# Designing a minibinder against RNA polymerase subunit sigma-70

The target is RNA polymerase subunit sigma-70 from Stenotrophomonas pictorum.

Target sequence: MMAGTSEDLQQRFAALLAQHQGIVLKVARAYCHDSEERRDLLQEISIQAWRAFPAFAPERAQFSTWLYRIALNVAISQLRHQRLRLHHHHDVDAARIDDLAAVADSAEDAASLAQLNALIRSLPALDRALLLLHLDDCSHRQISEVLGLSPGNIATRLHRLRQQLRQRLNPSPDR

Starting binder sequence: MDLVERLLRIQSRVMREHEFSADDPDYLQLQWGGLAFLRSLEARGELPDDEESIERKFNEFIERYRR

Backbone model:
């Protein structure tokens, strides 16, 4: 790879990442409740995405689908290592407090986002990924390309997850 | 480790030391914008070899961005 080509790649990557960075942020919030762990996850996703970018083929996949695959693979791998070492109860509450601080001027919206993030973090790693992709309006075909599940399996899992989410997100207004 | 990865790791350490939030929507833009800045210095032969001097250059980029 020539030096001028490497600088062109990195500028193209930076522009694409800026356009799609919401993907990385959503994944980091869904997989890490702690802000320091989120910083570490953001860094690792960026490094792995940069390493993979020379092989990205826009005729074969959308950049968003490609980035989701990398971000979710890194996040799931990191979650598995943390769960083997430090599976404890208290992690969920710390993430809720951080979410509220980030949107302090929108108290009602902050409470809903904190509840949604806490629900997502209670799900198995694959179901988190499925939900994130669904909420970003990815087609079942795109979700299949990212997760390797059949479209029928995706439809069935999404139906079950959506019912579970409706029950949790529409509780009594007092909590 | 290649130069891009090394610079990204230095930049992330500086951003953590300055308490940039991982939830800041500009976090990744600062990281990659700073990389483009540092790589332009390298292309002109102006990128220092030591980490502390590289950190100072990245801080110059951050100060310009905040304006």
């Amino acid at each position: 790879m020539m030096a001028g080509t490497s600088e062109d790649l990195q500028q193209r990557f930076a522009a694409l990442l800026a356009q799609h960075q919401g993907i990385v942020l959503k994944v980091a919030r869904a997989y890490c409740h702690d802000s320091e762990e989120r910083r570490d996850l953001l860094q690792e996703i960026s490094i792995q995405a940069w390493r993979a970018f020379p092989a990205f083929a826009p005729e074969r996949a959308q950049f968003s689908t490609w980035l989701y695959r990398i971000a979710l693979n890194v996040a799931i791998s990191q979650l598995r290592h943390q769960r083997l070492r430090l599976h404890h109860h208290h992690d969920v509450d710390a993430a809720r407090i951080d979410d509220l601080a980030a949107v302090a001027d929108s108290a009602e919206d902050a409470a809903s986002l904190a509840q949604l993030n806490a629900l997502i973090r209670s799900l198995p790693a694959l179901d988190r990924a499925l939900l994130l992709l669904h909420l970003d309006d990815c087609s079942h075909r795109q979700i299949s390309e990212v997760l390797g599940l059949s479209p029928g399996n995706i439809a069935t899992r999404l139906h079950r997850l959506r019912q579970q989410l409706r029950q949790r997100l529409n509780p009594s207004p007092d909590r | 480790m290649d130069l891009v990865e090394r610079l990204l790791r230095i930049q992330s350490r500086v951003m953590r030391e300055h308490e940039f939030s991982a939830d800041d929507p500009d976090y990744l833009q600062l990281q990659w914008g700073g990389l483009a800045f540092l790589r332009s210095l390298e292309a002109r032969g102006e990128l220092p070899d030591d980490e502390e001097s590289i950190e100072r250059k990245f801080n110059e980029f951050i100060e310009r961005y905040r304006r």

All structures and outcomes here are computed rather than measured, with each effect drawn from a comparison of predicted interfaces.

## Variant 1

Binder Q31, in helix 2, hydrogen-bonds to target S46. What does Q to F at position 31 do?

Result: Predicted binding is reduced, and the starting design remains the reference, the best design so far. The complex cannot be modelled reliably, but a large nonpolar ring may be a poor neighbor for the serine hydroxyl.

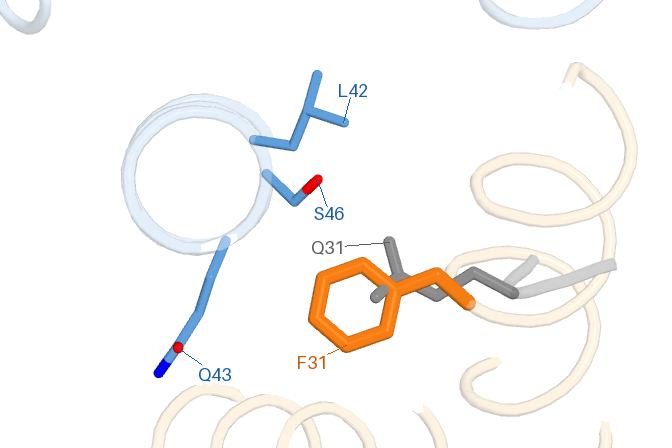
Q to F at position 31, with the old side chain in gray, the new one in orange, and target L42, Q43 and S46 in blue. Here and below, any dashes link polar atoms that lie close in one sampled model; a bond that most other predictions lack is treated as absent in the text.

## Variant 2

Binder loop residue A22 rests against target R38 and R39, while the binder's own R39, in helix 2, touches target Q10. How do A to L at position 22 and R to L at position 39 fare together?

Result: The pair is disfavored by the calculation. No dependable binding arrangement emerges, and the effects of the two leucines cannot be separated.

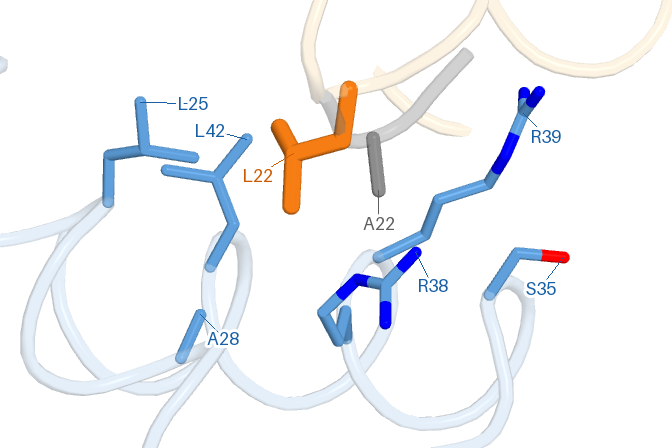
A to L at position 22, near target L25, R38, R39 and L42.

## Variant 3

Binder A22 offers only a methyl group to target R38 and R39. What follows from A to V at position 22?

Result: Predicted affinity is higher, and this variant becomes the reference. Valine keeps both arginine contacts and also reaches target L42. Its branched side chain probably fills more of the space between that leucine and the arginines' hydrocarbon stems.

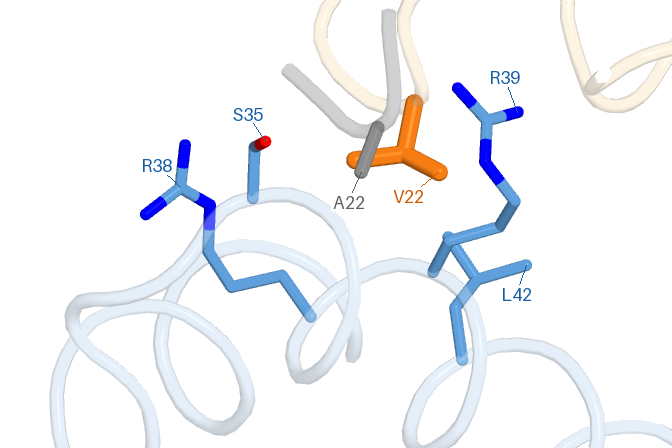
A to V at position 22, beside target S35, R38, R39 and L42.

## Variant 4

In helix 1, binder V4 lies against target W50. What is the effect of V to M at position 4?

Result: The edit is expected to reduce affinity. Methionine touches target Q10 as well as W50, but contacts shift elsewhere, with binder L28 losing target L17 and binder W32 losing target Q10. The longer chain may unsettle the packing around it.

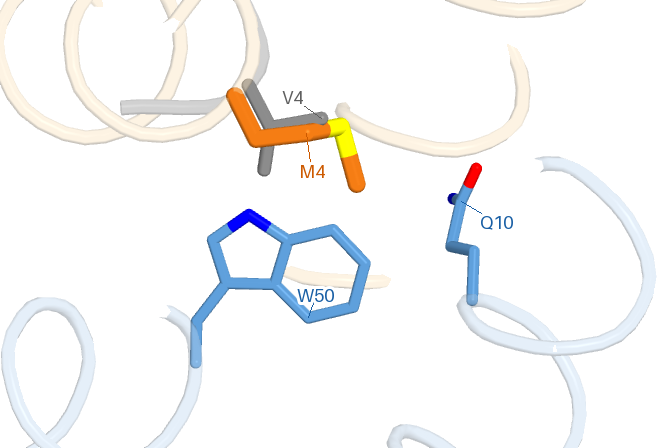
V to M at position 4, with target Q10 and W50.

## Variant 5

Binder Y27, in helix 2, hydrogen-bonds to target R39 and leans on target L42, and binder R39 hydrogen-bonds to target Q10. What happens with Y to E at position 27 and R to Q at position 39?

Result: Predicted affinity is much lower, and the binder's placement is uncertain. Losing the aromatic ring beside target L42 could contribute, though either edit may be responsible.

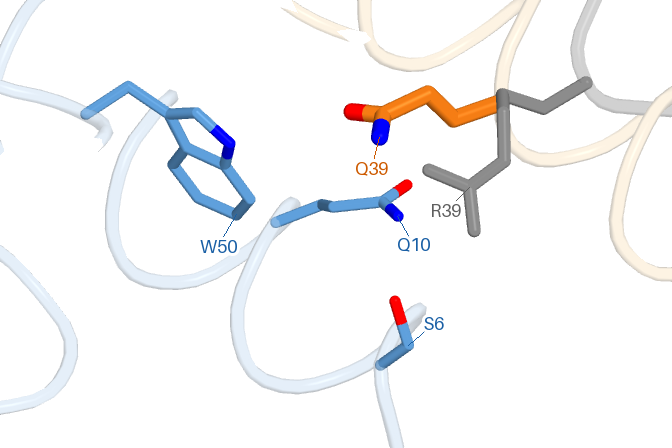
R to Q at binder position 39, near target S6, Q10 and W50.

## Variant 6

Binder R16, in helix 1, forms salt bridges with target E36 and D40 while lying against the like-charged target R39. Binder Y27 contacts target R39 and L42. What comes of R to M at position 16 with Y to L at position 27?

Result: The calculation strongly disfavors the pair and gives no trustworthy complex. Nonpolar side chains can supply neither the salt bridges nor the tyrosine's hydrogen bond, which may explain the combined loss.

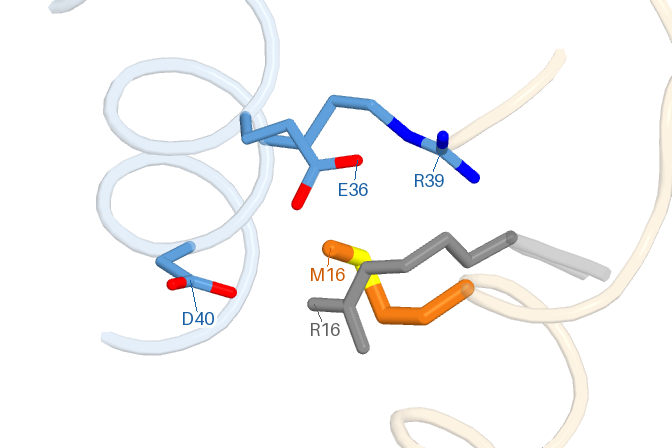
R to M at position 16, with target E36, R39 and D40.

## Variant 7

Binder S12, in helix 1, hydrogen-bonds to target Q43, and binder V22 sits among target R38, R39 and L42. How does the design respond to S to F at position 12 and V to I at position 22?

Result: Predicted binding is reduced. Phenylalanine touches target Q43 and I47 without the hydrogen bond, and isoleucine adds target L25. Binder D23 loses its salt bridge to target R38, and binder Y27 its hydrogen bond to target R39. The extra packing apparently fails to repay these polar losses.

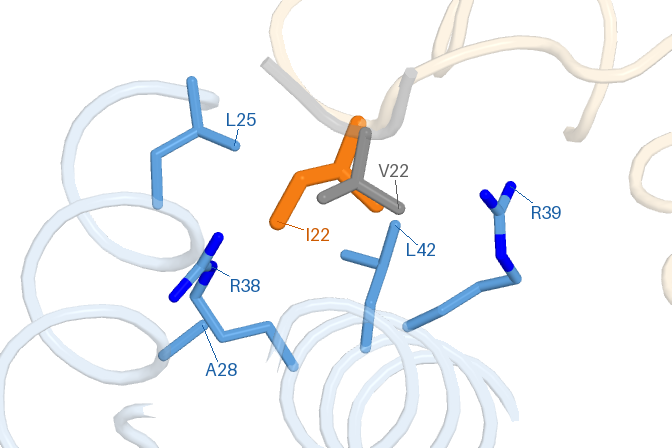
V to I at position 22, among target L25, R38, R39 and L42.

## Variant 8

The hydroxyl of binder S12 bonds to target Q43. What does S to T at position 12 change?

Result: This edit is expected to enhance affinity and joins V22 in the reference. Threonine retains the hydrogen bond and adds contact with target R39. Its methyl group likely supplies packing at no cost to the hydroxyl's role.

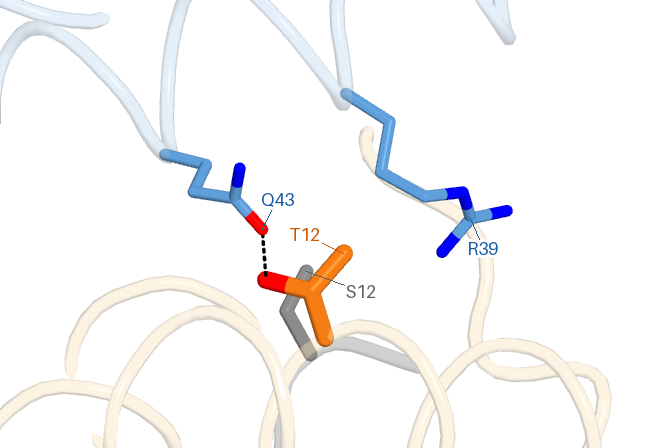
S to T at position 12, beside target R39 and Q43.

## Variant 9

Binder R9, in helix 1, only grazes target Q43, E44 and I47, while binder R44, in helix 2, forms a salt bridge with target E7. What about R to K at position 9 and R to I at position 44?

Result: Predicted binding falls sharply, with no reliable structure to inspect. Lysine preserves a positive charge whereas isoleucine removes one, so the salt bridge is a plausible loss, but neither edit is tested alone.

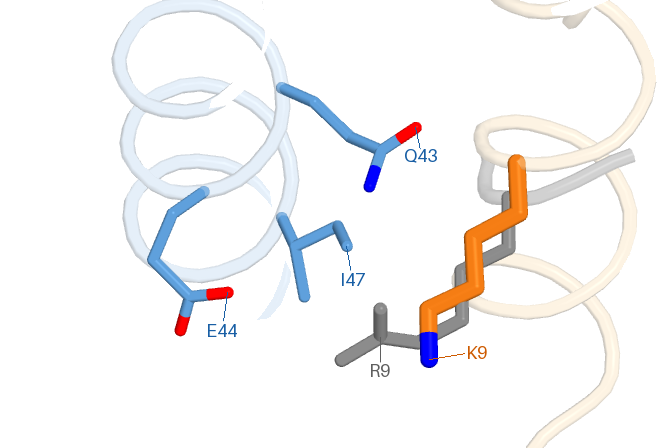
R to K at position 9, near target Q43, E44 and I47.

## Variant 10

Binder R39 rests on target Q10. How does R to L at position 39 fare by itself?

Result: Predicted affinity is far lower. Leucine still touches target Q10, so the contacts do not account for the drop.

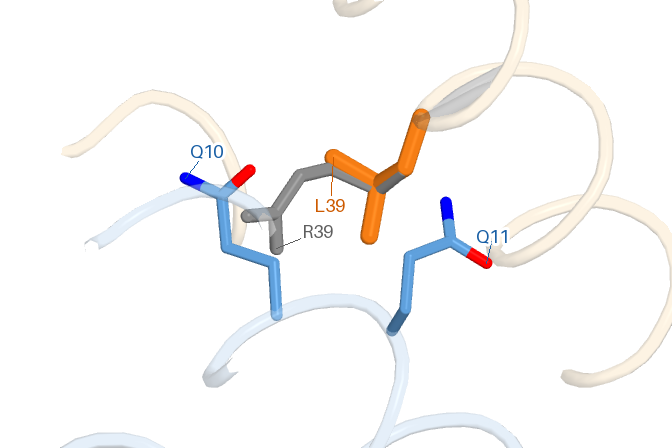
R to L at binder position 39, near target Q10 and Q11, with the old binder overlaid on the new pose.

## Variant 11

Binder M15, in helix 1, brushes target R39, and binder A36, in helix 2, sits against target Q10 and Q11. What do M to E at position 15 and A to T at position 36 bring?

Result: Together they are expected to reduce affinity greatly. Glutamate forms no salt bridge with target R39, and binder Y27 loses its hydrogen bond to that residue. Threonine keeps only faint contact with target Q10. Alanine may permit a closer approach, though either edit could cause the loss.

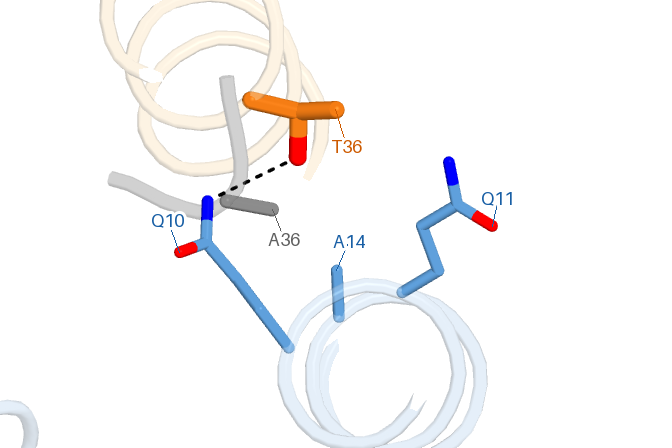
A to T at position 36, with target Q10, Q11 and A14.

## Variant 12

Binder L8, in helix 1, nestles against target S46 and I47, while binder Q31 now only skims target L42 and S46. What is predicted for L to Y at position 8 with Q to D at position 31?

Result: The variant is heavily disfavored by the calculation, and its docking is unresolved. Crowding by tyrosine and an unpaired charge on aspartate are both possible causes.

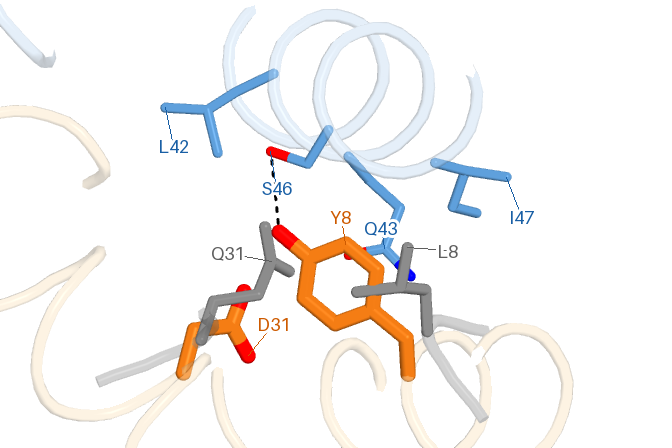
L to Y at position 8 and Q to D at position 31, with target L42, Q43, S46 and I47.

## Variant 13

Binder W32, in helix 2, spans target L17, A18, Q21, V24 and W50 and hydrogen-bonds to target S46. Binder R39 touches target Q10. What happens with W to T at position 32 and R to L at position 39?

Result: Predicted binding is improved, and both edits enter the reference. Threonine keeps target L17, A18 and Q21, and leucine touches target Q10. Binder D2 gains packing and a hydrogen bond with target W50, and binder V4 reaches target Q10.

Since the leucine alone is strongly disfavored in variant 10, threonine makes the difference in its presence. Removing the bulky ring may let the binder settle with its N-terminus closer to the target. Threonine without the leucine is untested.

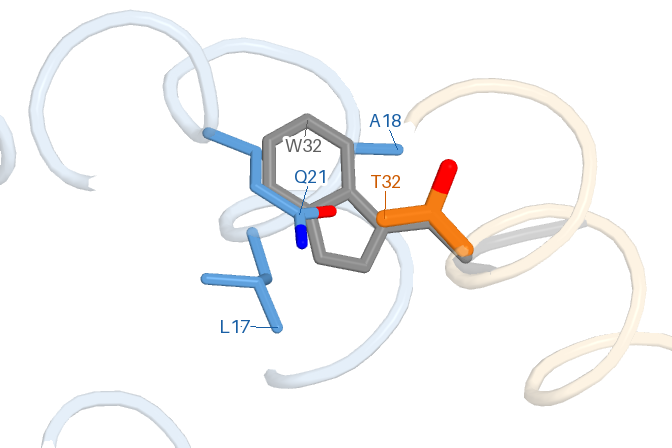
W to T at position 32, beside target L17, A18 and Q21, with the old binder overlaid on the new pose.

## Variant 14

Binder V4 now contacts target Q10, F13 and W50, while binder T12 touches target R39 and hydrogen-bonds to target Q43. How do V to A at position 4 and T to S at position 12 compare?

Result: Predicted affinity drops steeply, and no convincing complex forms. Serine undoes the edit favored in variant 8, and alanine may be too short to meet the target's aromatic rings. The share of each is unknown.

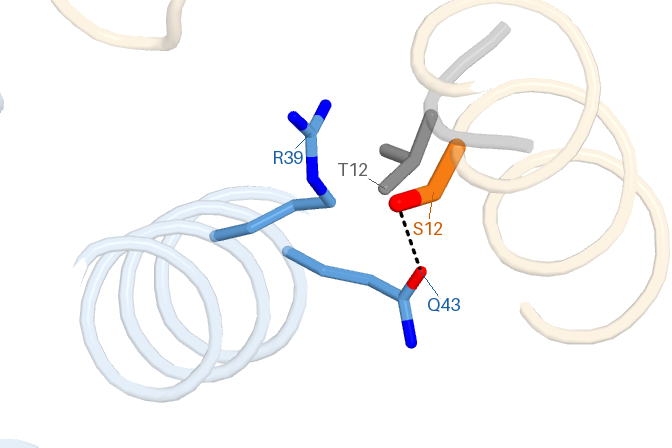
T to S at position 12, with target R39 and Q43.

## Variant 15

Binder A43, in helix 2, makes only glancing contact with target E7 and Q11. What does A to R at position 43 do?

Result: Predicted binding is essentially unchanged, so the reference keeps alanine. Arginine forms a salt bridge with target D8, while binder Y27 loses packing against target R39. A charge pair at the rim may gain little over contact with water.

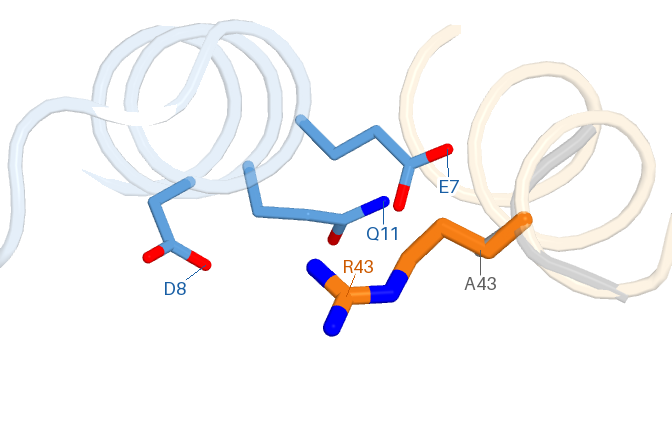
A to R at position 43, near target E7, D8 and Q11.

## Variant 16

Binder D2, just before helix 1, touches and hydrogen-bonds to target W50, and binder V4 meets target Q10, F13 and W50. What follows from D to E at position 2 and V to Y at position 4?

Result: A large reduction in affinity is expected, and the bound geometry is in doubt. Both side chains grow, so one or both may overfill the space around target W50.

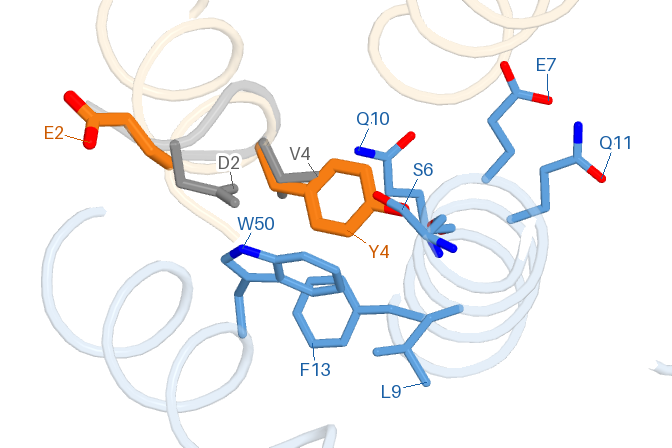
D to E at position 2 and V to Y at position 4, near target Q10, F13 and W50, with the variant overlaid on the reference pose.

## Variant 17

Binder Q31 is in marginal contact with target Q21 and L42. What is the effect of Q to H at position 31?

Result: Predicted affinity is about the same, and glutamine stays. Histidine lies against target L42, binder V22 gains target L25 and binder L35 gains target F13, while binder Y27 loses packing on target R39. These shifts may roughly cancel. A small polar ring may also fit more easily than the phenylalanine of variant 1, although the surrounding design differs.

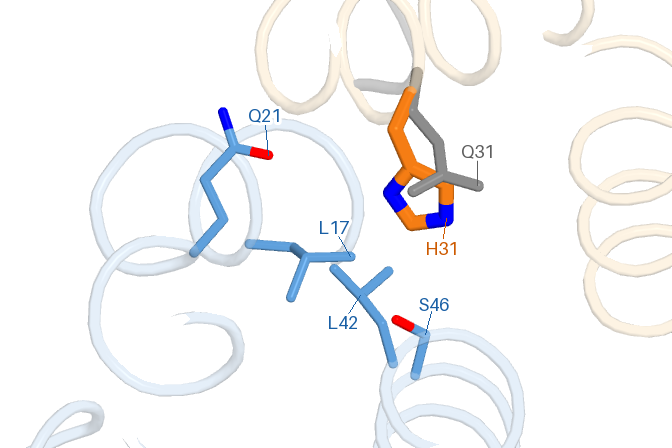
Q to H at position 31, with target L17, Q21, L42 and S46.

## The final design

The best design is variant 13, whose predicted affinity is much higher than that of the start. It carries S to T at position 12, A to V at position 22, W to T at position 32 and R to L at position 39.

Final binder sequence: MDLVERLLRIQTRVMREHEFSVDDPDYLQLQTGGLAFLLSLEARGELPDDEESIERKFNEFIERYRR

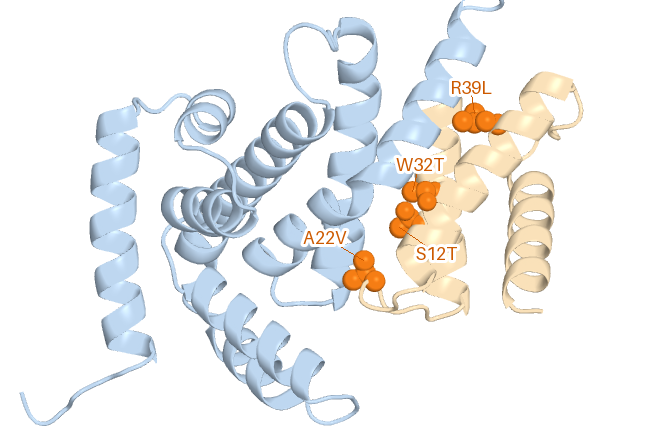
The final complex, with the target in pale blue, the binder in pale orange and side chains that differ from the start as orange spheres.

## What does this target want from a binder?

The predictions favor compact, branched side chains at the closely packed binder positions: valine at 4 against target F13 and W50, threonine at 12 bonding to target Q43, and valine at 22 against target R39. Threonine at 32, against target L17, A18 and Q21, is favored together with leucine at 39, but that leucine is disfavored while tryptophan occupies 32.

The modelled interface also rests on nonpolar packing, from binder L8 onto target I47, binder Y27 onto target R39 and binder L28 onto target L25. Charged binder residues surround these contacts: E5 pairs with target R51, R16 with target E36, and D23 with target R29 and R38, while D2 hydrogen-bonds to target W50. None of these residues is edited alone, so their individual weight is uncertain.

The calculations argue against methionine at 4 and phenylalanine at 31. Less directly, the paired edits warn against replacing salt bridges or hydrogen bonds with nonpolar bulk. Overall, the predictions favor side chains that let the whole binder sit well, even when a larger residue would touch more of the target.